Redesigning an antibody Fv against a bacterial 3-demethylubiquinone-9 3-methyltransferase domain protein

Target: MALINPHINFNGNAEEAFTFYKSVFGGEFAKIIRFKDLASPEFPVAKKVRNKIMHIALPIGKYNMLMANDVPEAMGRTNEK

Starting Fv: VH: EVQLQQSGAELVKAGASVKLSCPASGLTDTDYLMHWVKQRPEQGLEWIGRIYMPNLNTKFDPKFQGKATITADTSSNTAYLQLSSLTSEDTAVYYCARTSGFYDDYWGQGTTLTVSS VL: DIQMTQSSSSFSVSLGDRVTITCKATEDVVYYLAWYQQKPGSAPRLLISGASLLATGVPSRFSGSGSGKDYTLSITSLQTEDVATYYCQQQKSAPWTFGGGTKLEIK

Here is the predicted structure of the unmutated complex.
């Protein structure tokens, strides 16, 4: 069985893009994880990125999956220069 | 930019204690974890423990409980690792590292500790 | 405690290769998984956090994937500067355990 699981990095618009892909390919999201879902006192997450997509997955057919995340320039950490 | 300037190399007798320091500069807030990581010669990385700077709570790998103590001085933004009852097993490079969220990851240059008999 | 296993301790690789390094956890780490690169004499450098999130300044030829207990670091079109040791680390629960490391060597 051959599995093709592409992974795409978006600049803050992963949810919009995947909503469109769902309208084209059909089906339901297997997974939607936002950065806020992983936030805790042990792992704080900046407010401005909390609703952005950490991981989203849309099954395509029986064995394949489209996946994506939003990338760091949508992130509010002070790790920039 | 955040910088972690670890204290210099240490040569210490077996049975003694040592306290390594990790002063941080360039900080914009105190909401972060400071970790200590051990690396013996030609070996992998070992997580020792961490301190959560806002409340000074610590967590340790059980292997280091009784061996390692982690403290911090919030007024100087300095974390400390104290190692007691030193043996040759404690000879290693010790790194401090700061994390906050998924992208905030800064490492010190490492402090070499050599334990002599 | 969660233990992390990297299946290979070393790879012999050629420039331009696609390299895949795997890391398996004893428990579900729920995307709390980081990959580090370390060169001799230097501190580790973060490459990937959250299983698939590329760190600032890391070339796009690096990518991470996986879920549950099984995670992968991929390097496409290997460059000379990618010769290093690579570690995974779970960040789901203390202790934040590392894998044993995978060293890349040019053949």
């Amino acid at each position: 069985m051959a599995l093709i699981n592409p992974h795409i990095n978006f600049n803050g618009n992963a949810e919009e893009a995947f909503t469109f892909y769902k309208s084209v390919f059909g089906g339901e999201f297997a997974k939607i994880i936002r950065f806020k879902d992983l936030a805790s006192p042990e792992f704080p997450v900046a407010k401005k990125v909390r609703n952005k997509i950490m991981h989203i997955a849309l099954p395509i057919g029986k064995y394949n999956m489209l996946m994506a995340n939003d990338v760091p320039e949508a992130m509010g950490r002070t790790n920039e220069k | 930019e955040v910088q972690l300037q670890q204290s210099g190399a240490e040569l210490v007798k077996a049975g003694a204690s040592v306290k390594l320091s990790c002063p941080a500069s360039g900080l914009t807030d105190t909401d972060y974890l400071m970790h200590w990581v051990k690396q013996r010669p030609e070996q992998g990385l070992e997580w020792i423990g961490r301190i959560y700077m806002p409340n000074l709570n610590t967590k340790f790998d059980p292997k280091f409980q009784g061996k390692a103590t982690i403290t911090a001085d919030t007024s100087s933004n300095t974390a400390y690792l104290q190692l007691s009852s030193l043996t040759s097993e404690d000879t290693a490079v010790y790194y401090c590292a700061r994390t906050s969220g998924f992208y905030d990851d800064y490492w010190g240059q490492g402090t070499t500790l050599t334990v002599s008999s | 405690d969660i233990q992390m296993t990297q299946s290979s301790s070393s790879f012999s690789v050629s420039l331009g290769d696609r390299v895949t390094i795997t890391c398996k956890a004893t428990e579900d780490v729920v995307y709390y998984l980081a990959w580090y690169q370390q060169k001799p004499g230097s501190a580790p450098r973060l490459l990937i956090s959250g299983a698939s999130l590329l760190a600032t300044g890391v070339p796009s030829r690096f990518s991470g994937s996986g879920s549950g207990k099984d995670y992968t670091l991929s390097i496409t079109s290997l460059q000379t500067e990618d010769v290093a040791t690579y570690y995974c680390q779970q960040q789901k629960s203390a202790p934040w355990t590392f894998g044993g490391g995978t060293k890349l060597e040019i053949k």

Binder residues are labelled VH or VL, unlabelled residues are the target's, and numbering runs sequentially along each chain. All structures and binding changes are computed, with outcomes reflecting how a model rates each predicted interface.

The starting design sits against the target's Pro41 to Lys47 loop and a neighbouring hydrophobic patch. From CDR-H3, VH Phe102 contacts helical Phe35 and Leu38 as well as Phe43 and Val45. VL Tyr32, Gln91 and Trp96 gather around Phe43, VL Tyr31 and Leu53 cover strand residue Met54, and VH Lys59 forms a salt bridge with Glu42.

1. VH Y103F removes the hydroxyl from a CDR-H3 tyrosine lying against Pro72, Met75 and Arg77. The modelled interface improves, and this becomes the working design. The ring keeps Pro72 and Met75 but trades Arg77 for Phe35, probably because a fully nonpolar ring suits that greasy patch.

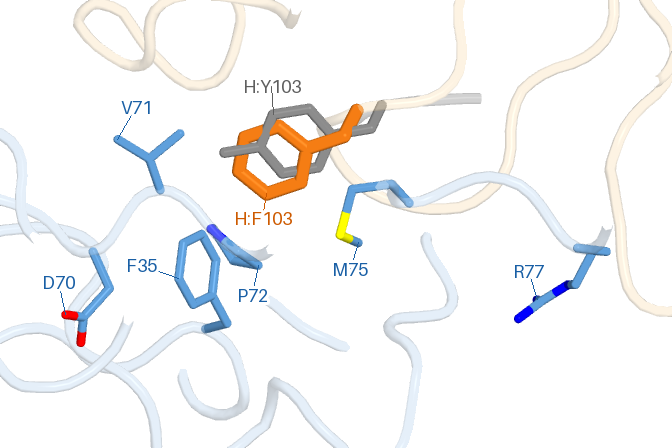
VH Y103F near Phe35, Pro72, Met75 and Arg77, with the old side chain gray, the new one orange and target residues blue. Throughout, dashed lines are the polar contacts of just the one model drawn; a bond that most other predictions lack is treated as absent in the text.

2. VH T99D puts a charge on a CDR-H3 position with no steady target contact. The mutant is a far poorer predicted binder and is dropped. The model cannot place it reliably, so no contacts explain the loss, though an effect on loop shape is possible.

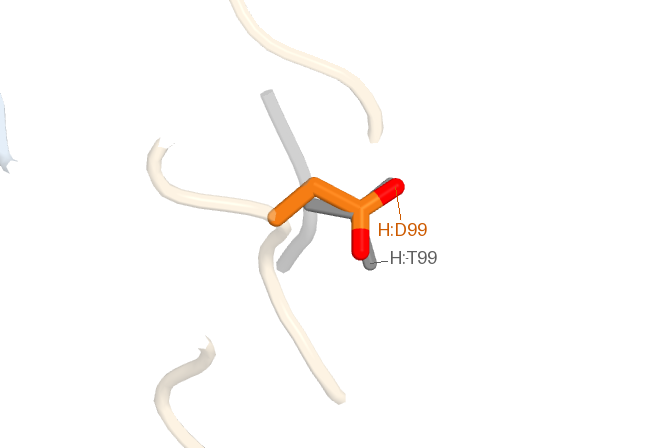
VH T99D laid onto the earlier design's pose, with no target residue close enough to draw.

3. This mutant combines VH T28W, Y52K and F102L with VL W96F. VH Thr28 has no steady contact, VH Tyr52 grazes Pro41, VH Phe102 fills the hydrophobic patch and VL Trp96 leans on Phe43. The modelled interface deteriorates sharply, leaving the working design unchanged. No dependable pose emerges. Losing the central VH Phe102 ring is a plausible cause, but it isn't tested alone.

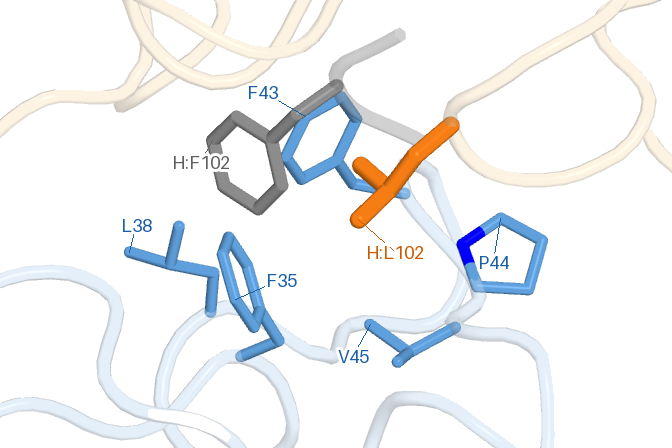
VH F102L with Phe35, Leu38, Phe43, Pro44 and Val45.

4. VH L56G, T99D and D105Q come with VL A51I, all at CDR positions lacking steady target contact. The result is a better predicted binder, and all four edits carry forward. The new residues make no steady contact either, but the pose shifts: VH Asp31 pairs with the target's Arg50, VH Tyr52 meets Pro44, and VH Ser100 forms a backbone hydrogen bond with Ala46, while VH Phe103 leaves Met75. The benefit looks indirect. VH T99D fared badly alone, so context matters; perhaps removing VH Asp105 makes room for another negative charge in the loop.

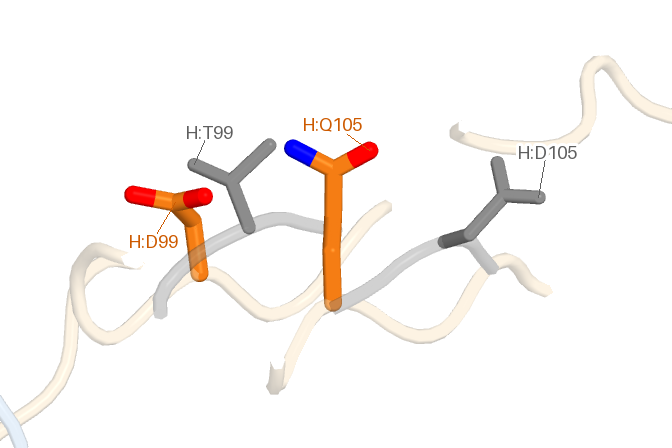
VH D105Q and T99D, with no target residue close enough to draw.

5. Next come VH T30D, M53P and S100I with VL W96R. VH Thr30 and Met53 have no steady contact, VH Ser100 bonds to Ala46 through its backbone, and VL Trp96 rests on Phe43. The modelled interface improves, making this the working design. VH Asp30 touches Ala46 and hydrogen-bonds to the Lys47 backbone, VL Arg96 bonds to the Glu42 backbone, VH Ile100 keeps the Ala46 bond, and VH Pro53 stays out of contact. VH Leu33 and Lys59 settle against Glu42, and VH Asp99 against Pro44. The VH Asp31 salt bridge goes, as do the links from VH Tyr52 and Gly101 to Pro44. Gripping the exposed backbone at both ends of the target loop may outweigh those losses, though no edit is isolated.

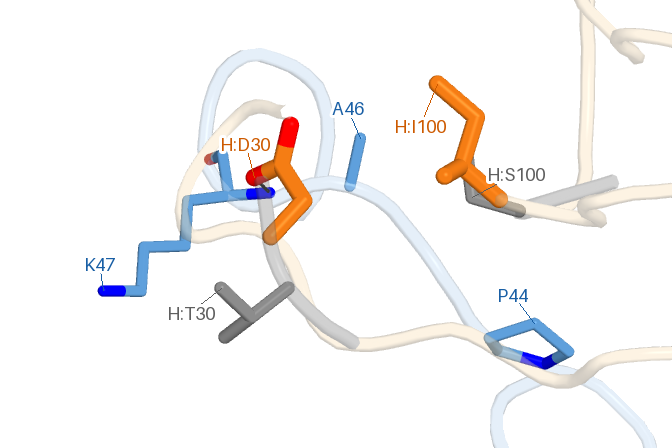
VH S100I and T30D beside Pro44, Ala46 and Lys47.

6. VH D31L replaces a CDR-H1 aspartate that only brushes Pro44. Predicted binding is essentially unchanged, and the edit is not kept. The leucine merely skims Pro44, Val45 and the target's Arg50, probably burying too little surface to matter.

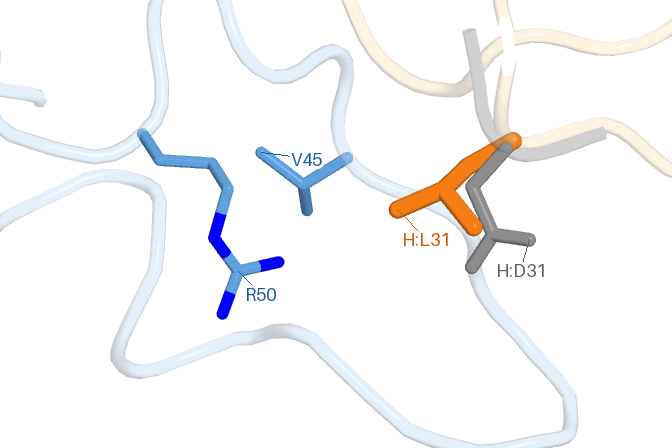
VH D31L with the target's Val45 and Arg50.

7. VH L33K, D99L and G101T are joined by VL R96Y. VH Leu33 contacts Glu42 and Pro44, VH Asp99 contacts Pro44, VH Gly101 grazes Phe43 and Pro44, and VL Arg96 bonds to the Glu42 backbone. The modelled interface deteriorates badly, so the working design stays. In a shifted pose, VH Lys33 bonds to the Pro41 backbone and the other new side chains converge on Phe43, which VH Phe102 loses. The Ala46 and Lys47 hydrogen bonds also vanish, suggesting that extra bulk pushes the target loop out of register.

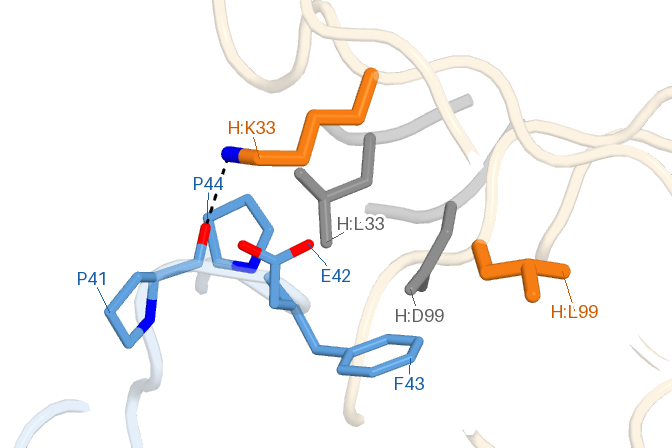
VH L33K and D99L beside Pro41, Glu42, Phe43 and Pro44.

8. VL A94K lengthens a CDR-L3 residue that just reaches Glu42. The modelled interface holds level, and the edit is left behind. The lysine lies against Glu42 and VH Asp29 meets Lys47, but VH Lys59 loses its Glu42 contact and salt bridge. The two binder lysines may simply compete for one glutamate.

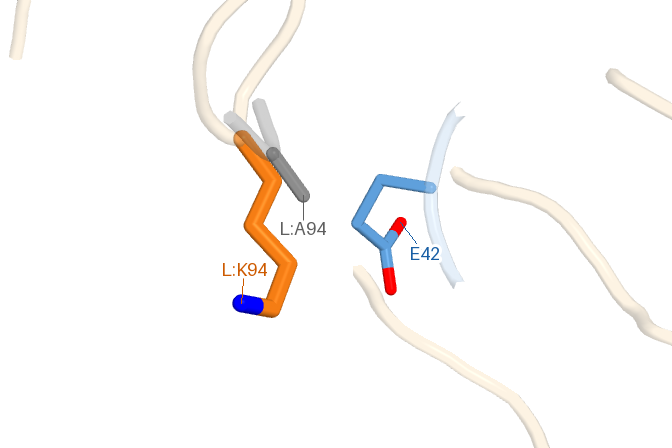
VL A94K next to Glu42.

9. This mutant carries VH D30T, D99T, I100S and F103Y. VH Asp30 holds Ala46 and Lys47, VH Asp99 touches Pro44, VH Ile100 bonds to Ala46, and VH Phe103 now nestles among Phe35, Val49, Val71 and Pro72. It is a poorer predicted binder and is discarded. The pose moves, and neither threonine makes steady contact. VH Ser100 still bonds to the Ala46 backbone, while VH Tyr103 bonds to Asn69 but leaves both valines. That new bond apparently cannot repay the weakened hold elsewhere.

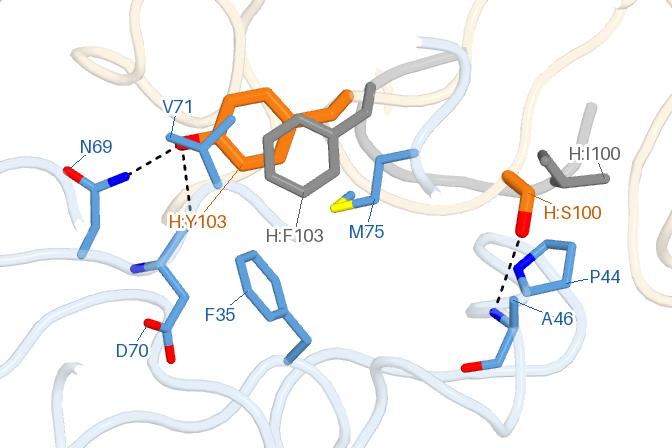
VH F103Y and I100S with Phe35, Pro44, Ala46, Asn69 and Val71.

10. VH D30T, D99T and F103Y now come with VL W96 restored by R96W, altering the residues that contact Lys47, Pro44, the Phe35 patch and the Glu42 backbone, respectively. Predicted binding weakens, and the working design stands. The pose shifts, VL Trp96 returns to Phe43, and VH Tyr103 bonds to Asn69 and the Asp70 backbone. The threonines again lack steady contact, and the bonds to the Glu42, Ala46 and Lys47 backbones disappear, which probably costs more than the hydroxyl gains.

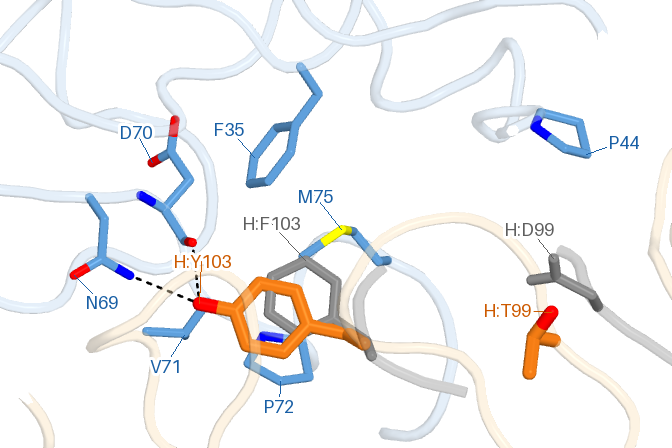
VH F103Y and D99T with Phe35, Pro44, Asn69, Asp70 and Pro72.

11. VH N57D adds a charge at a CDR-H2 position with no steady target contact. The mutant is about as good a predicted binder and is not adopted. VH Asp57 stays out of contact. VH Asp30 releases Ala46 and Lys47, while VH Asp31 pairs with the target's Arg50 and VH Ile100 rests against Ala46. This looks like an even exchange, so the Lys47 bond seems replaceable.

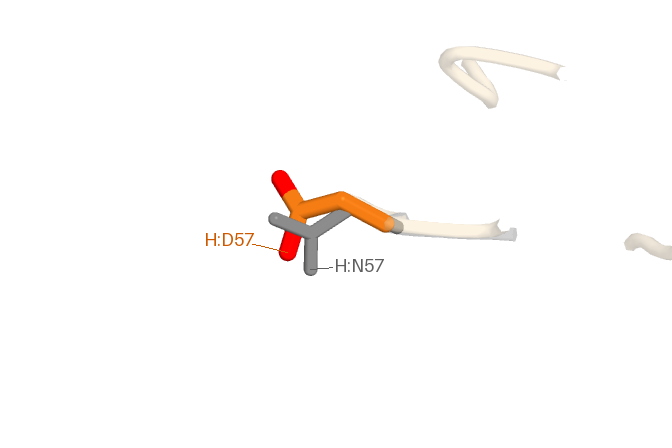
VH N57D, with no target residue close enough to draw.

12. VH D30N, I100L and F103Y accompany VL G50N. The old VH residues engage Lys47, Ala46 and the Phe35 patch, and VL Gly50 lightly touches Met54. The modelled interface deteriorates steeply, and the edits are dropped. With the pose shifted, VH Asn30 has no steady contact, VH Leu100 touches Ala46 without the backbone bond, and VH Tyr103 keeps only Pro72. VL Asn50 skims Leu38, Phe43 and Met54, and VL Leu53 loses Phe35. A polar side chain wedged beside this hydrophobic surface may add to the damage.

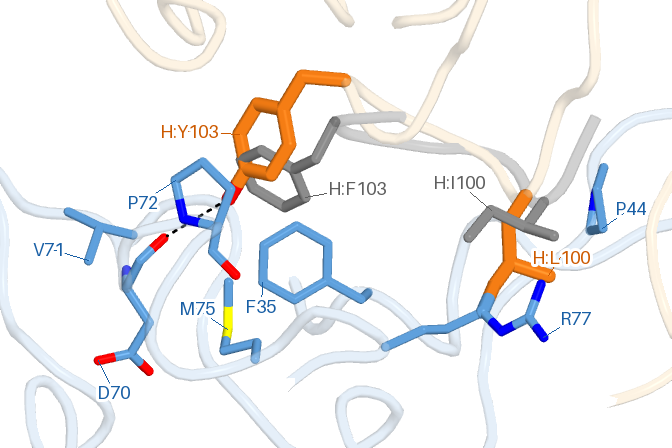
VH F103Y and I100L with Phe35, Pro44, Val71 and Pro72.

13. VL A94S adds a hydroxyl to the alanine at the edge of Glu42. Predicted binding barely moves, so the alanine stays. The serine does hydrogen-bond to Glu42, but a bond at the rim may gain little over bonding to water.

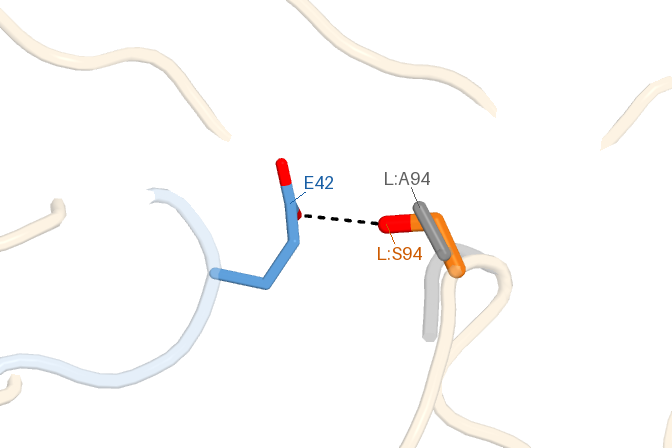
VL A94S next to Glu42.

14. VH D30T, D99L and F103E are combined with VL I51L. The old VH residues contact Ala46 and Lys47, Pro44, and the Phe35 patch, while VL Ile51 has no steady contact. The outcome is a poorer predicted binder, which is set aside. The pose shifts, the Ala46 backbone bond breaks, and only VH Glu103 among the new residues holds a steady contact. It lies by Pro72 and Glu73, away from Phe35 and the valines, as one might expect of a charge offered a nonpolar site.

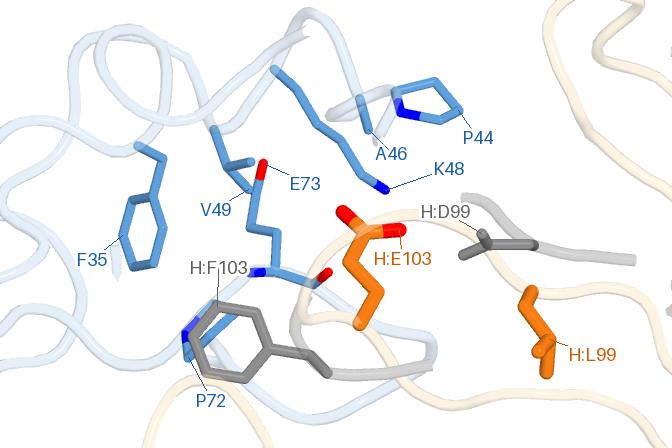
VH F103E and D99L with Phe35, Pro44, Val49, Pro72 and Glu73.

15. The edits here are VH Y32R, L33I, G101N and F102G. VH Tyr32 and Gly101 graze Pro44, VH Leu33 contacts Glu42 and Pro44, and VH Phe102 spans Phe35, Leu38, Phe43, Val45 and Met54. The modelled interface deteriorates greatly, and the working design is retained. VH Arg32 makes no steady contact, VH Ile33 keeps only Pro44, VH Asn101 meets Ala46 and Val49, and VH Gly102 just brushes the target loop. In the shifted pose VH Phe103 reaches Leu38 and Phe43, seemingly an inadequate stand-in for the missing ring, and the Ala46 and Lys47 bonds are lost.

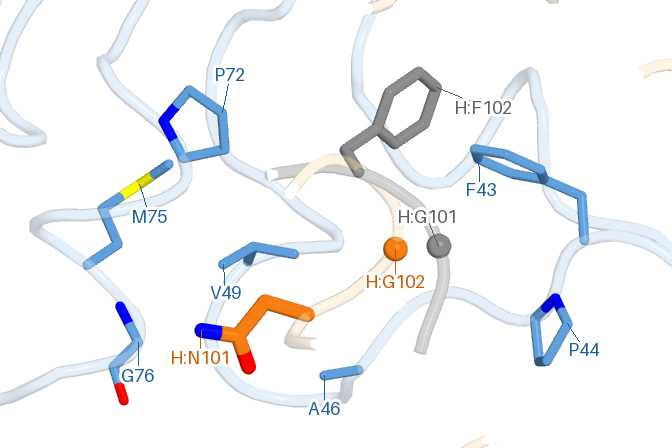
VH F102G and G101N with Phe43, Pro44, Ala46 and Val49.

The best design overall is mutant 5, carrying VH T30D, M53P, L56G, T99D, S100I, Y103F and D105Q with VL A51I and W96R. It is a far better predicted binder than the start, although its modelled interface is only moderately confident.

Final Fv: VH: EVQLQQSGAELVKAGASVKLSCPASGLTDDDYLMHWVKQRPEQGLEWIGRIYPPNGNTKFDPKFQGKATITADTSSNTAYLQLSSLTSEDTAVYYCARDIGFFDQYWGQGTTLTVSS VL: DIQMTQSSSSFSVSLGDRVTITCKATEDVVYYLAWYQQKPGSAPRLLISGISLLATGVPSRFSGSGSGKDYTLSITSLQTEDVATYYCQQQKSAPRTFGGGTKLEIK

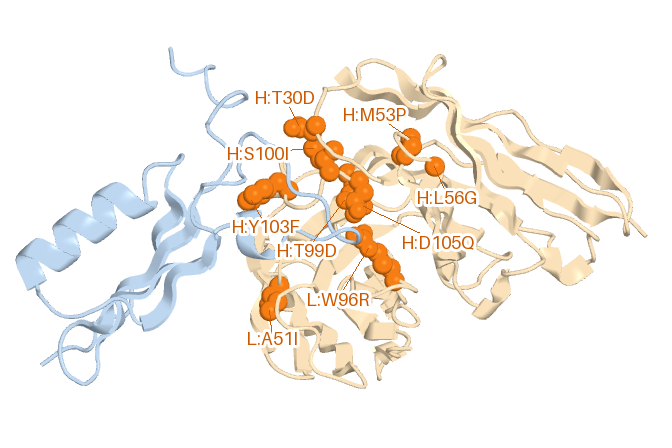
The whole final complex, with the target pale blue, the binder pale orange and side chains that differ from the start as orange spheres.

For this target, the predictions favor nonpolar aromatic rings at VH 102 and 103 over the patch around Phe35, flanked by VL Tyr31, Tyr32 and Leu53. Only the preference for phenylalanine over tyrosine at VH 103 is tested in isolation. They also favor polar partners for the target loop: VH Arg50 and Lys59 for the Glu42 carboxylate, VL Arg96 for its backbone, the VH 100 main chain for Ala46, and VH Asp30 for Lys47 or an equivalent contact nearby. Single edits at VH 31, VH 57 and VL 94 bring no predicted gain. On evidence from combined edits, avoid shrinking VH Phe102, charging VH 103, or adding side chains at VH Gly101 and VL Gly50. Treat aspartate at VH 99 as dependent on the edits around it.